# Substitutions in a nanobody against an Arthrobacter ANTAR domain-containing protein

Target, an ANTAR domain-containing protein from Arthrobacter: MATRDDPPVPGRDDPAAAHALLDQQRETSRQLQAAVESRDLVGQAKGILMERHSITAEAAFALLQGQSSRRNSRLVDVAEQLIDPGPAERAETRPQRTRL

Starting nanobody, numbered sequentially along the chain: DVQLVESGGGLVQPGGSLRLSCAASGRTFDIIAMGWFRQAPGKEREFVVAIFDNGVTSDAVSLEGRFTISRDNAKNTVYLQINSLRPEDTAVYYCASTEDLLVSFIRDLDEIDYWGQGTLVTVSS

In silico complex, binder last:
């Protein structure tokens, strides 16, 4: 008895089921990768806020959450805007409401 | 639009204290951060301290914590408490606000949406 006694894995004996399982695995992998990237961007944005304003990580995260809520935007999208290239590049793409 | 009106400036002696006020009116719900800048004679306007809508504060490290900001939400007013005043604190103090949702903007002169008229603080030598 050189092989395992477990029943066959669903989809191994059925080509259509095997393709469906592979597609599900690919989608799960994409979702996990996106989650990792999102956490990385939020971490970078927190670091920028902590450095620029001399505040704790908790305070920086609270500011990001507040911005996300006010903009009705995902936290990662707020973080990405903060990480954008220097002020000149950001000024080109950011709405500016300057008075006097 | 938002209007900012500073008050409380004046002549003080070294070692004294002063409290500045900045009252906001207009579309105050849209304000994300308020803060103070100052401009000494012959110098560029520089950041002093800010407070965000969630109560977080940020101050310029070079000012050694002598400048404290607070807020009265019921009055849409921020206060700047200046302690242990020195002659180099002599400047026009400006209230500033931003509607921009990114917190780094309140520290950047180019990112300020509204300015007050300024209030003069003179510390006698």
């Amino acid at each position: 008895m050189a092989t395992r006694d477990d029943p066959p894995v669903p989809g191994r004996d059925d080509p259509a089921a095997a393709h469906a399982l592979l597609d599900q695995q690919r989608e799960t992998s994409r979702q996990l990768q996106a989650a990792v990237e999102s956490r990385d961007l939020v971490g970078q944005a927190k670091g920028i806020l902590m450095e620029r304003h001399s505040i704790t990580a908790e305070a920086a995260f609270a500011l990001l959450q507040g911005q996300s809520s006010r903009r009705n935007s995902r936290l990662v999208d707020v973080a990405e805007q903060l990480i954008d290239p220097g002020p000149a590049e950001r000024a080109e793409t950011r709405p500016q409401r300057t008075r006097l | 639009d938002v209007q900012l009106v500073e008050s409380g400036g004046g002549l003080v002696q070294p070692g004294g204290s002063l409290r500045l006020s900045c009252a906001a009116s207009g579309r105050t719900f849209d304000i994300i951060a308020m803060g103070w800048f100052r401009q000494a004679p012959g110098k560029e306007r520089e950041f002093v301290v800010a407070i965000f809508d969630n109560g977080v504060t940020s101050d310029a490290v070079s000012l050694e914590g002598r400048f404290t900001i607070s807020r009265d939400n019921a009055k849409n007013t921020v206060y700047l408490q200046i302690n242990s005043l020195r002659p180099e604190d002599t400047a026009v103090y400006y209230c500033a606000s931003t509607e921009d949702l990114l917190v780094s903007f309140i520290r950047d002169l180019d990112e300020i949406d509204y300015w007050g008229q300024g209030t003069l603080v003179t510390v006698s030598s």

All structures and outcomes here come from computed predictions, not from measurements of binding.

## N54F, E99Y and L101Y

The first design changed N54 in CDR2 and E99 and L101 in CDR3. Their original contacts were unknown, because the starting nanobody, the first parent, could not be placed reliably on the target. The combination was predicted to be neutral and was not kept. F54 lay against target G66, and Y99 against R94 and P95. Y101 touched L63 and hydrogen-bonded to its backbone, while its own backbone bonded to H53. These contacts brought no computed gain.

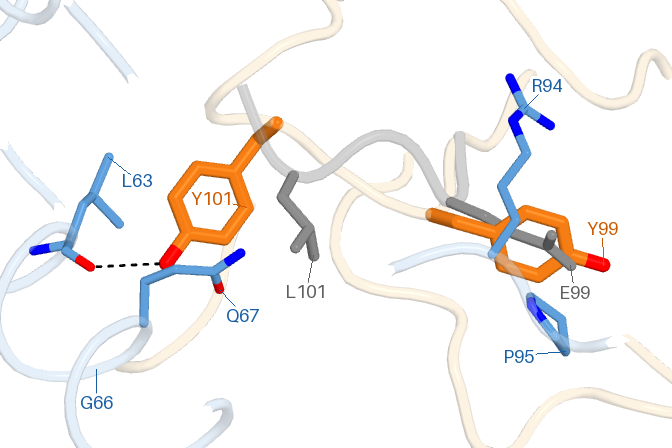
L101Y and E99Y near target L63, G66, R94 and P95, with old side chains gray, new ones orange and target residues blue. These views use one predicted model apiece and draw its polar contacts as dashes; the description keeps to bonds found in a majority of the models.

## I32S, D100Y and F105S

Two hydrophobic residues, I32 in CDR1 and F105 in CDR3, became serines, and D100 became aromatic. None had known contacts. Predicted affinity was essentially unchanged, so the parent stayed. S32 hydrogen-bonded to target R70, S105 to the backbone of R52, and Y100 rested on T93.

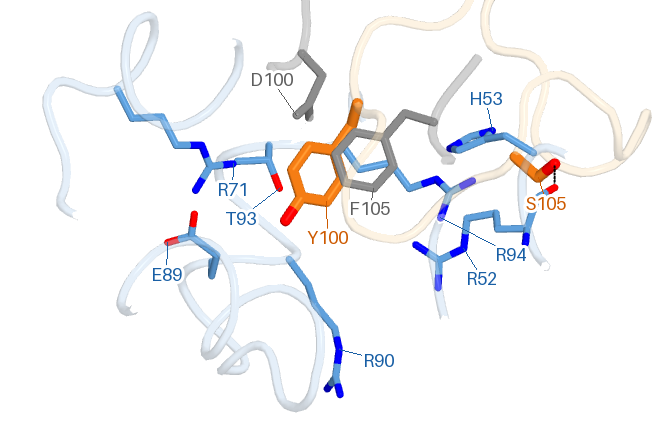
D100Y and F105S with target R52, H53 and T93.

## E111N and I112R

These substitutions made the end of CDR3 more positive, at positions with no established partners. They were expected neither to help nor to hurt, and were dropped. The binding mode remained undefined.

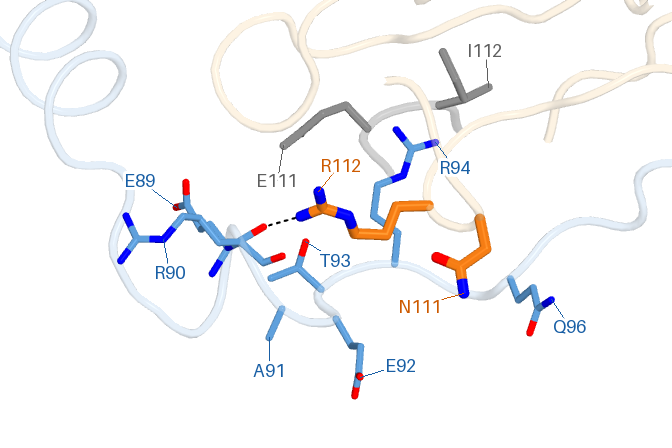
E111N and I112R beside the target stretch from E89 to R94.

## F52Y, D53T and L101A

Still on the unplaced parent, this design added a hydroxyl at 52 and removed a charge at 53, both in CDR2, and trimmed L101. It was predicted to bind worse and was discarded. With no dependable structure, contacts could not explain the loss.

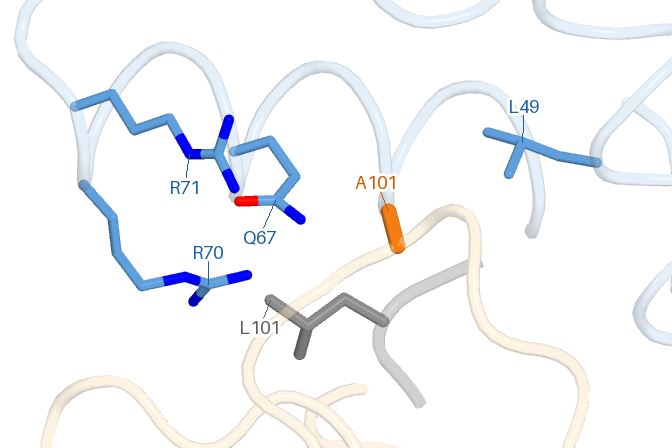
L101A with target L49, Q67, R70 and R71.

## S58H and E99Y

S58 in CDR2 and E99 in CDR3, neither with known contacts, both received rings. The pair was computed to be neutral and was left behind. H58 hydrogen-bonded to the backbone of target H53 and touched loop residues S54 and I55, while Y99 met Q96 and R97.

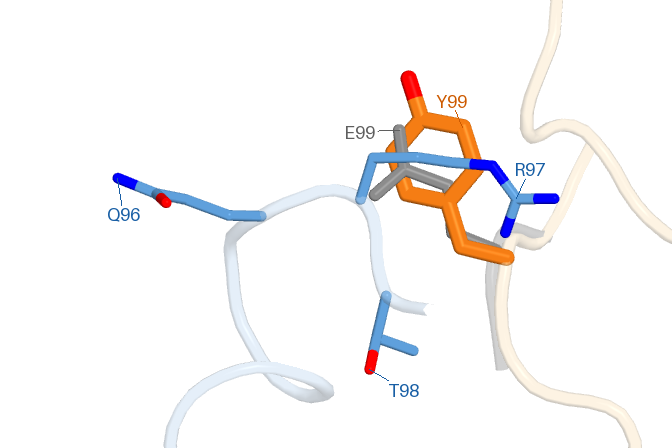
E99Y near target Q96, R97 and T98.

## D53Q and D100Q

Two aspartates with unknown partners, in CDR2 and CDR3, became uncharged glutamines. Predicted affinity was lower, and the parent was retained. No reliable complex emerged. Both unfavorable designs so far had removed D53, hinting that its charge mattered, although neither changed it alone.

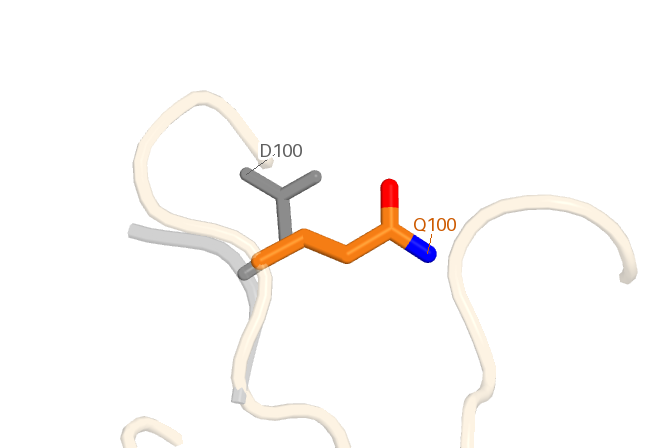
D100Q, with no target residue close enough to be drawn.

## F29S, I32V and L102F

This design shrank two CDR1 residues and put an aromatic ring at 102 in CDR3, again without known starting contacts. It was predicted to bind better and became the parent. F102 lay against target L82 and made a backbone hydrogen bond to R52, both helical residues. V32 touched R70, and S29 had no consistent partner. The ring may have helped anchor CDR3, but its share of the gain was not isolated.

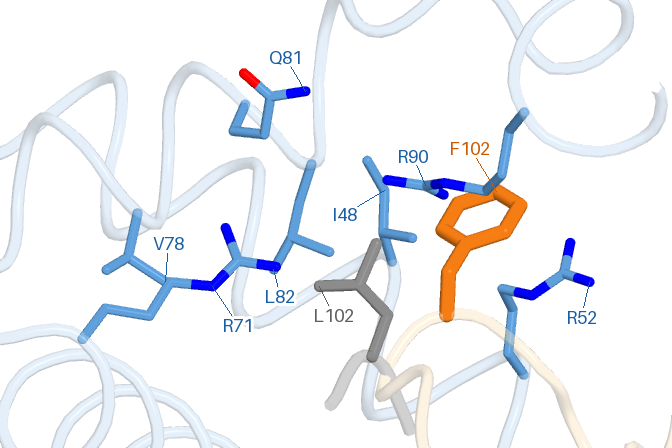
L102F among target I48, R52, V78 and L82.

## F102Y and D113Q

F102, the ring against target L82, gained a hydroxyl. D113, which only grazed Q96 and R97, lost its charge. The substitutions were computed to be favorable, and both were carried forward. Y102 kept the earlier contacts, added packing against I48 and R52, and formed a second hydrogen bond to R52. Q113 merely brushed T98. Tyrosine was the likelier contributor, since it offers both a nonpolar face and a polar tip.

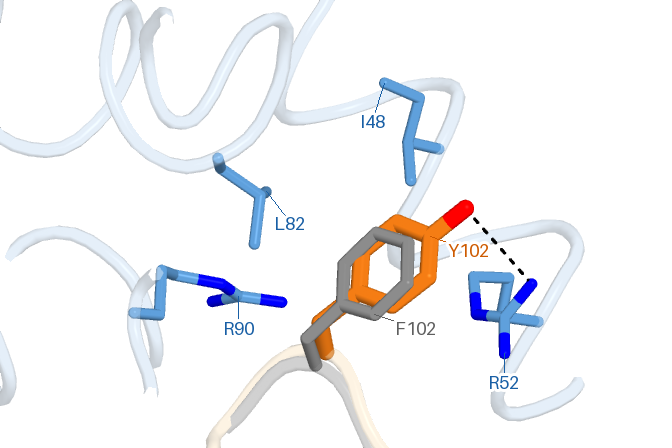
F102Y with target I48, R52 and L82.

## S58N and Y102I

The binder's S58 hydrogen-bonded to the backbone of target H53, while Y102 engaged I48, R52 and L82. Replacing them was predicted to be strongly deleterious, and the parent stood. N58 preserved its bond, but I102 touched only Q81 and L82, and the nanobody shifted. A short, branched side chain probably could not span the tyrosine's site.

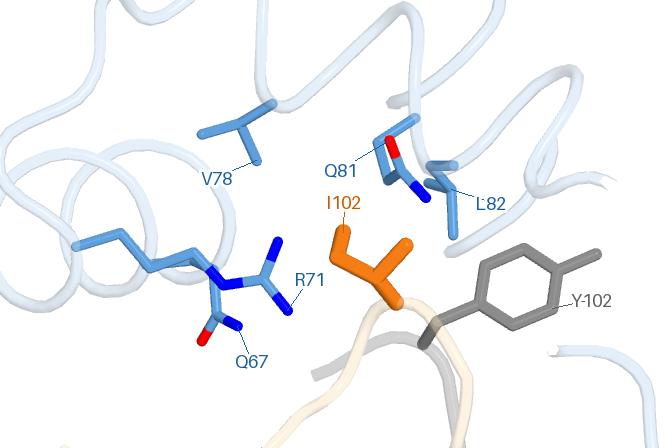
Y102I near target V78, Q81 and L82.

## F52R, T57I and D108L

In CDR2, F52 rested on target H53 and L63, and T57 skimmed I55. In CDR3, D108 formed a salt bridge with target R52. The design was predicted to bind far worse and was rejected. It no longer had a defined binding mode. Putting a charge on a packing surface or removing the salt bridge could each have been responsible.

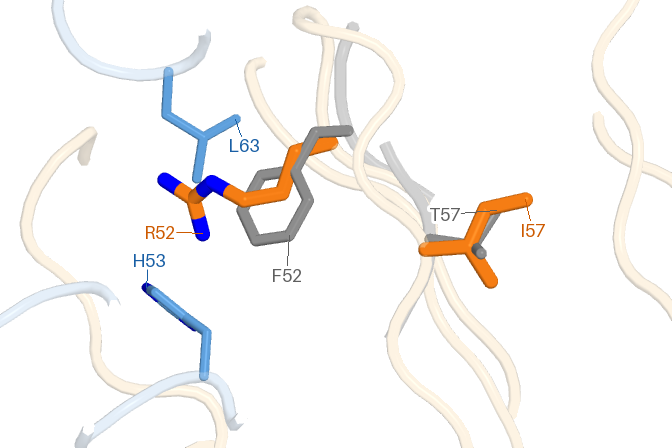
F52R and T57I, overlaid on the parent's pose, with target H53 and L63.

## L101P and I106V

The binder's L101 contacted target L49, L63 and Q67, with a backbone hydrogen bond to H53, which I106 also touched. Predicted affinity was much lower, so neither substitution was kept. The nanobody moved, and P101 retained the backbone bond and Q67 but lost both leucines. V106 had no stable contact. Proline's short reach and constrained backbone plausibly disturbed CDR3.

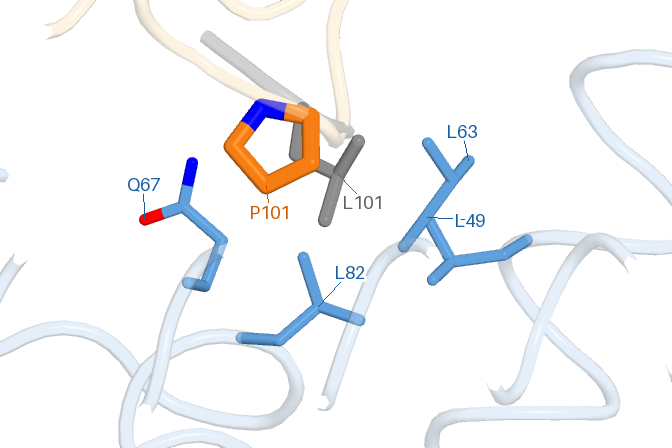
L101P with target L49, L63, Q67 and L82.

## V56I, I106L and E111W

V56 in CDR2 sat against target A59 and L63, I106 touched H53, and E111 had no regular partner. The computed effect was neutral, leaving the parent in place. I56 and L106 reproduced the old contacts, as conservative substitutions often do. W111 reached T93, R94 and P95, but aromatic contacts with this stretch again came without a net gain.

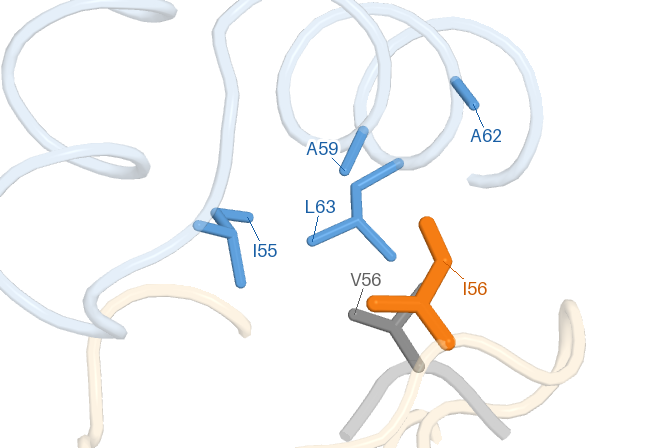
V56I with target I55, A59, A62 and L63.

## N54G and Y102E

This design removed the side chain of N54, which hydrogen-bonded to the backbone of target A62, and made Y102 acidic beside I48, R52 and L82. It was expected to hurt considerably and was set aside. G54 lost its contact. E102 kept L82 and the backbone bond to R52, but lost the other interactions and formed no salt bridge. A carboxylate seemed a poor replacement for the ring, though glycine may also have contributed.

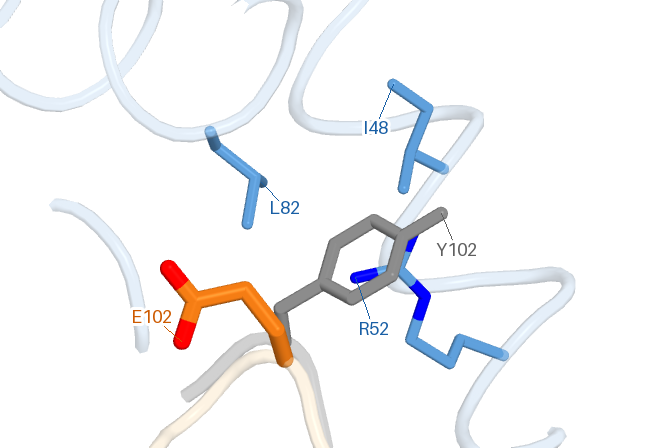
Y102E with target I48, R52 and L82.

## S29T and D108T

S29 in CDR1 only glanced off target R70, whereas D108 was salt-bridged to R52. The two threonines were computed to be highly unfavorable and were not adopted. Neither held a contact, although the binder's R107 now lay against R52. Because the change at 29 was mild and peripheral, the lost salt bridge was the likelier cause.

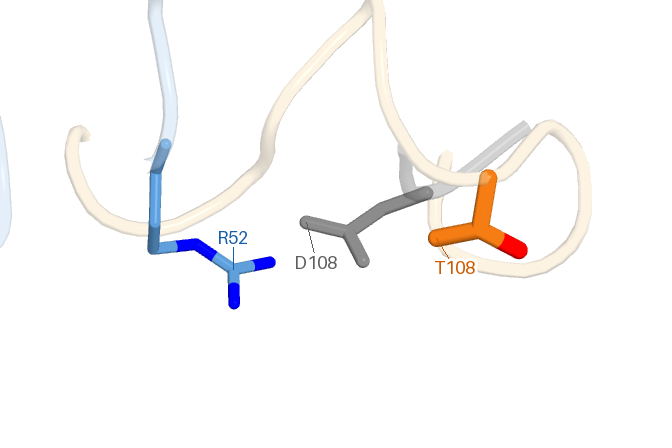
D108T beside target R52.

## T57L and I106R

T57 made marginal contact with target I55, and I106 leaned on H53. Predicted affinity was higher with these substitutions, and the design became the parent. L57 still only brushed I55, and R106 had no persistent partner. Nearby, however, S58 exchanged its bond to the H53 backbone for another hydrogen bond to that residue. The binder's D59 also settled against H53 and bonded to it backbone to backbone. The benefit may therefore have been indirect, through a closer fit around H53, and could not be assigned to either substitution.

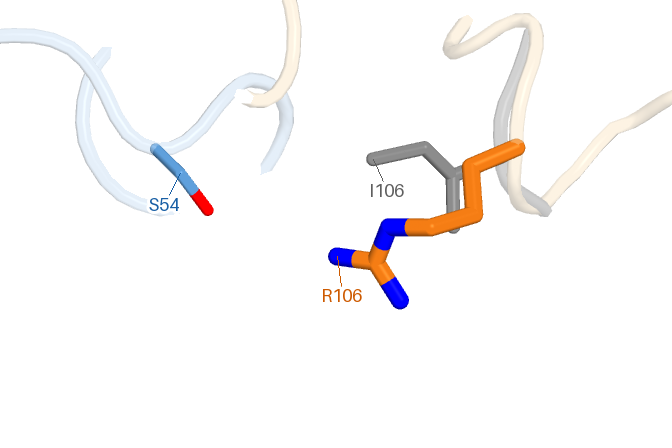
I106R near target S54.

## L101W and R107F

L101 touched target L63 and Q67 and bonded through its backbone to H53. R107 formed a salt bridge with E51, despite lying near the like-charged R52. The aromatic replacements were predicted to bind much worse and were discarded. W101 kept the backbone bond and reached L49, L64, Q67, V78 and L82, but left L63. F107 lost the salt bridge, and Y102 lost a hydrogen bond to R52. New contacts from the binder's D100 and E111 to R97 did not compensate. Tryptophan's bulk may have displaced the loop, or the missing charge pair may have loosened it.

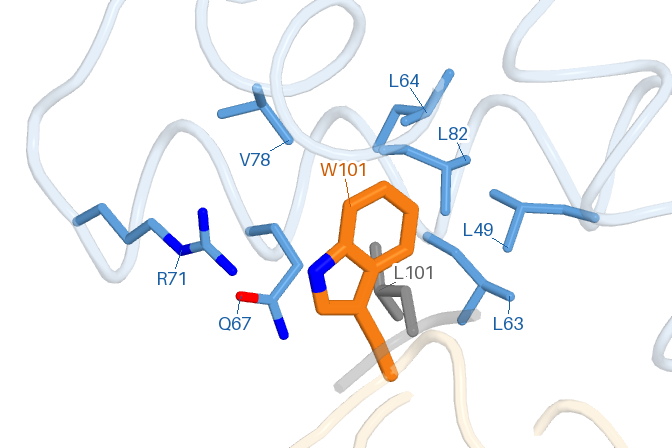
L101W among target L49, L63, L64, Q67, V78 and L82.

## The resulting nanobody

The best design carried F29S, I32V, T57L, L102Y, I106R and D113Q. It was predicted to bind far better than the start, with moderate confidence in the modelled interface.

Its sequence: DVQLVESGGGLVQPGGSLRLSCAASGRTSDIVAMGWFRQAPGKEREFVVAIFDNGVLSDAVSLEGRFTISRDNAKNTVYLQINSLRPEDTAVYYCASTEDLYVSFRRDLDEIQYWGQGTLVTVSS

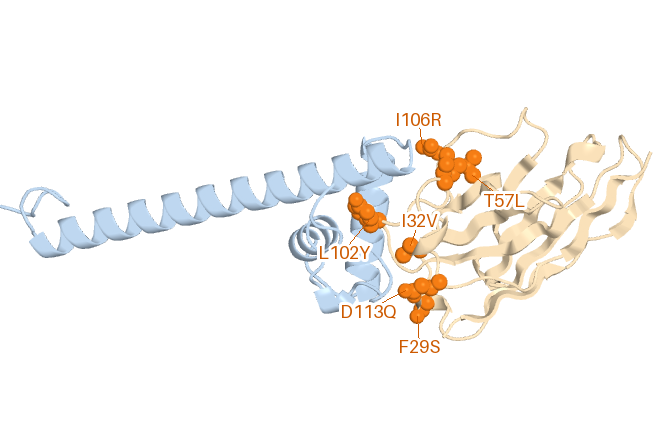
The whole final complex, with the target pale blue, the nanobody pale orange and side chains that differ from the start as orange spheres.

## What the predictions favored

The predictions favored CDR2 and CDR3 converging on a mostly helical surface around target R52 and H53. Since substitutions always came in groups, preferences at single positions remained inferences.

In CDR3, position 102 did best with tyrosine, which covered target I48, R52 and L82 and hydrogen-bonded to R52. Position 101 suited the medium-sized, nonpolar leucine, against L63 and Q67, with its backbone bonded to H53. An acid at 108 paired with target R52, a base at 107 paired with E51, and the binder's S104 bonded to the R52 backbone.

In CDR2, the models favored keeping the aromatic F52 against target H53 and L63, the acidic D53 opposite R70, and a small aliphatic residue at 56 against A59. The binder's S58 and D59 supplied hydrogen bonds to H53.

The predictions argued against isoleucine or glutamate at 102, against alanine, proline or tryptophan at 101, and against replacing F52 or removing the charges at 53, 107 and 108. Aromatic residues reaching the target's C-terminal stretch brought no evident benefit. More contacts did not guarantee higher predicted affinity, and the gains came with a better fit around R52 and H53.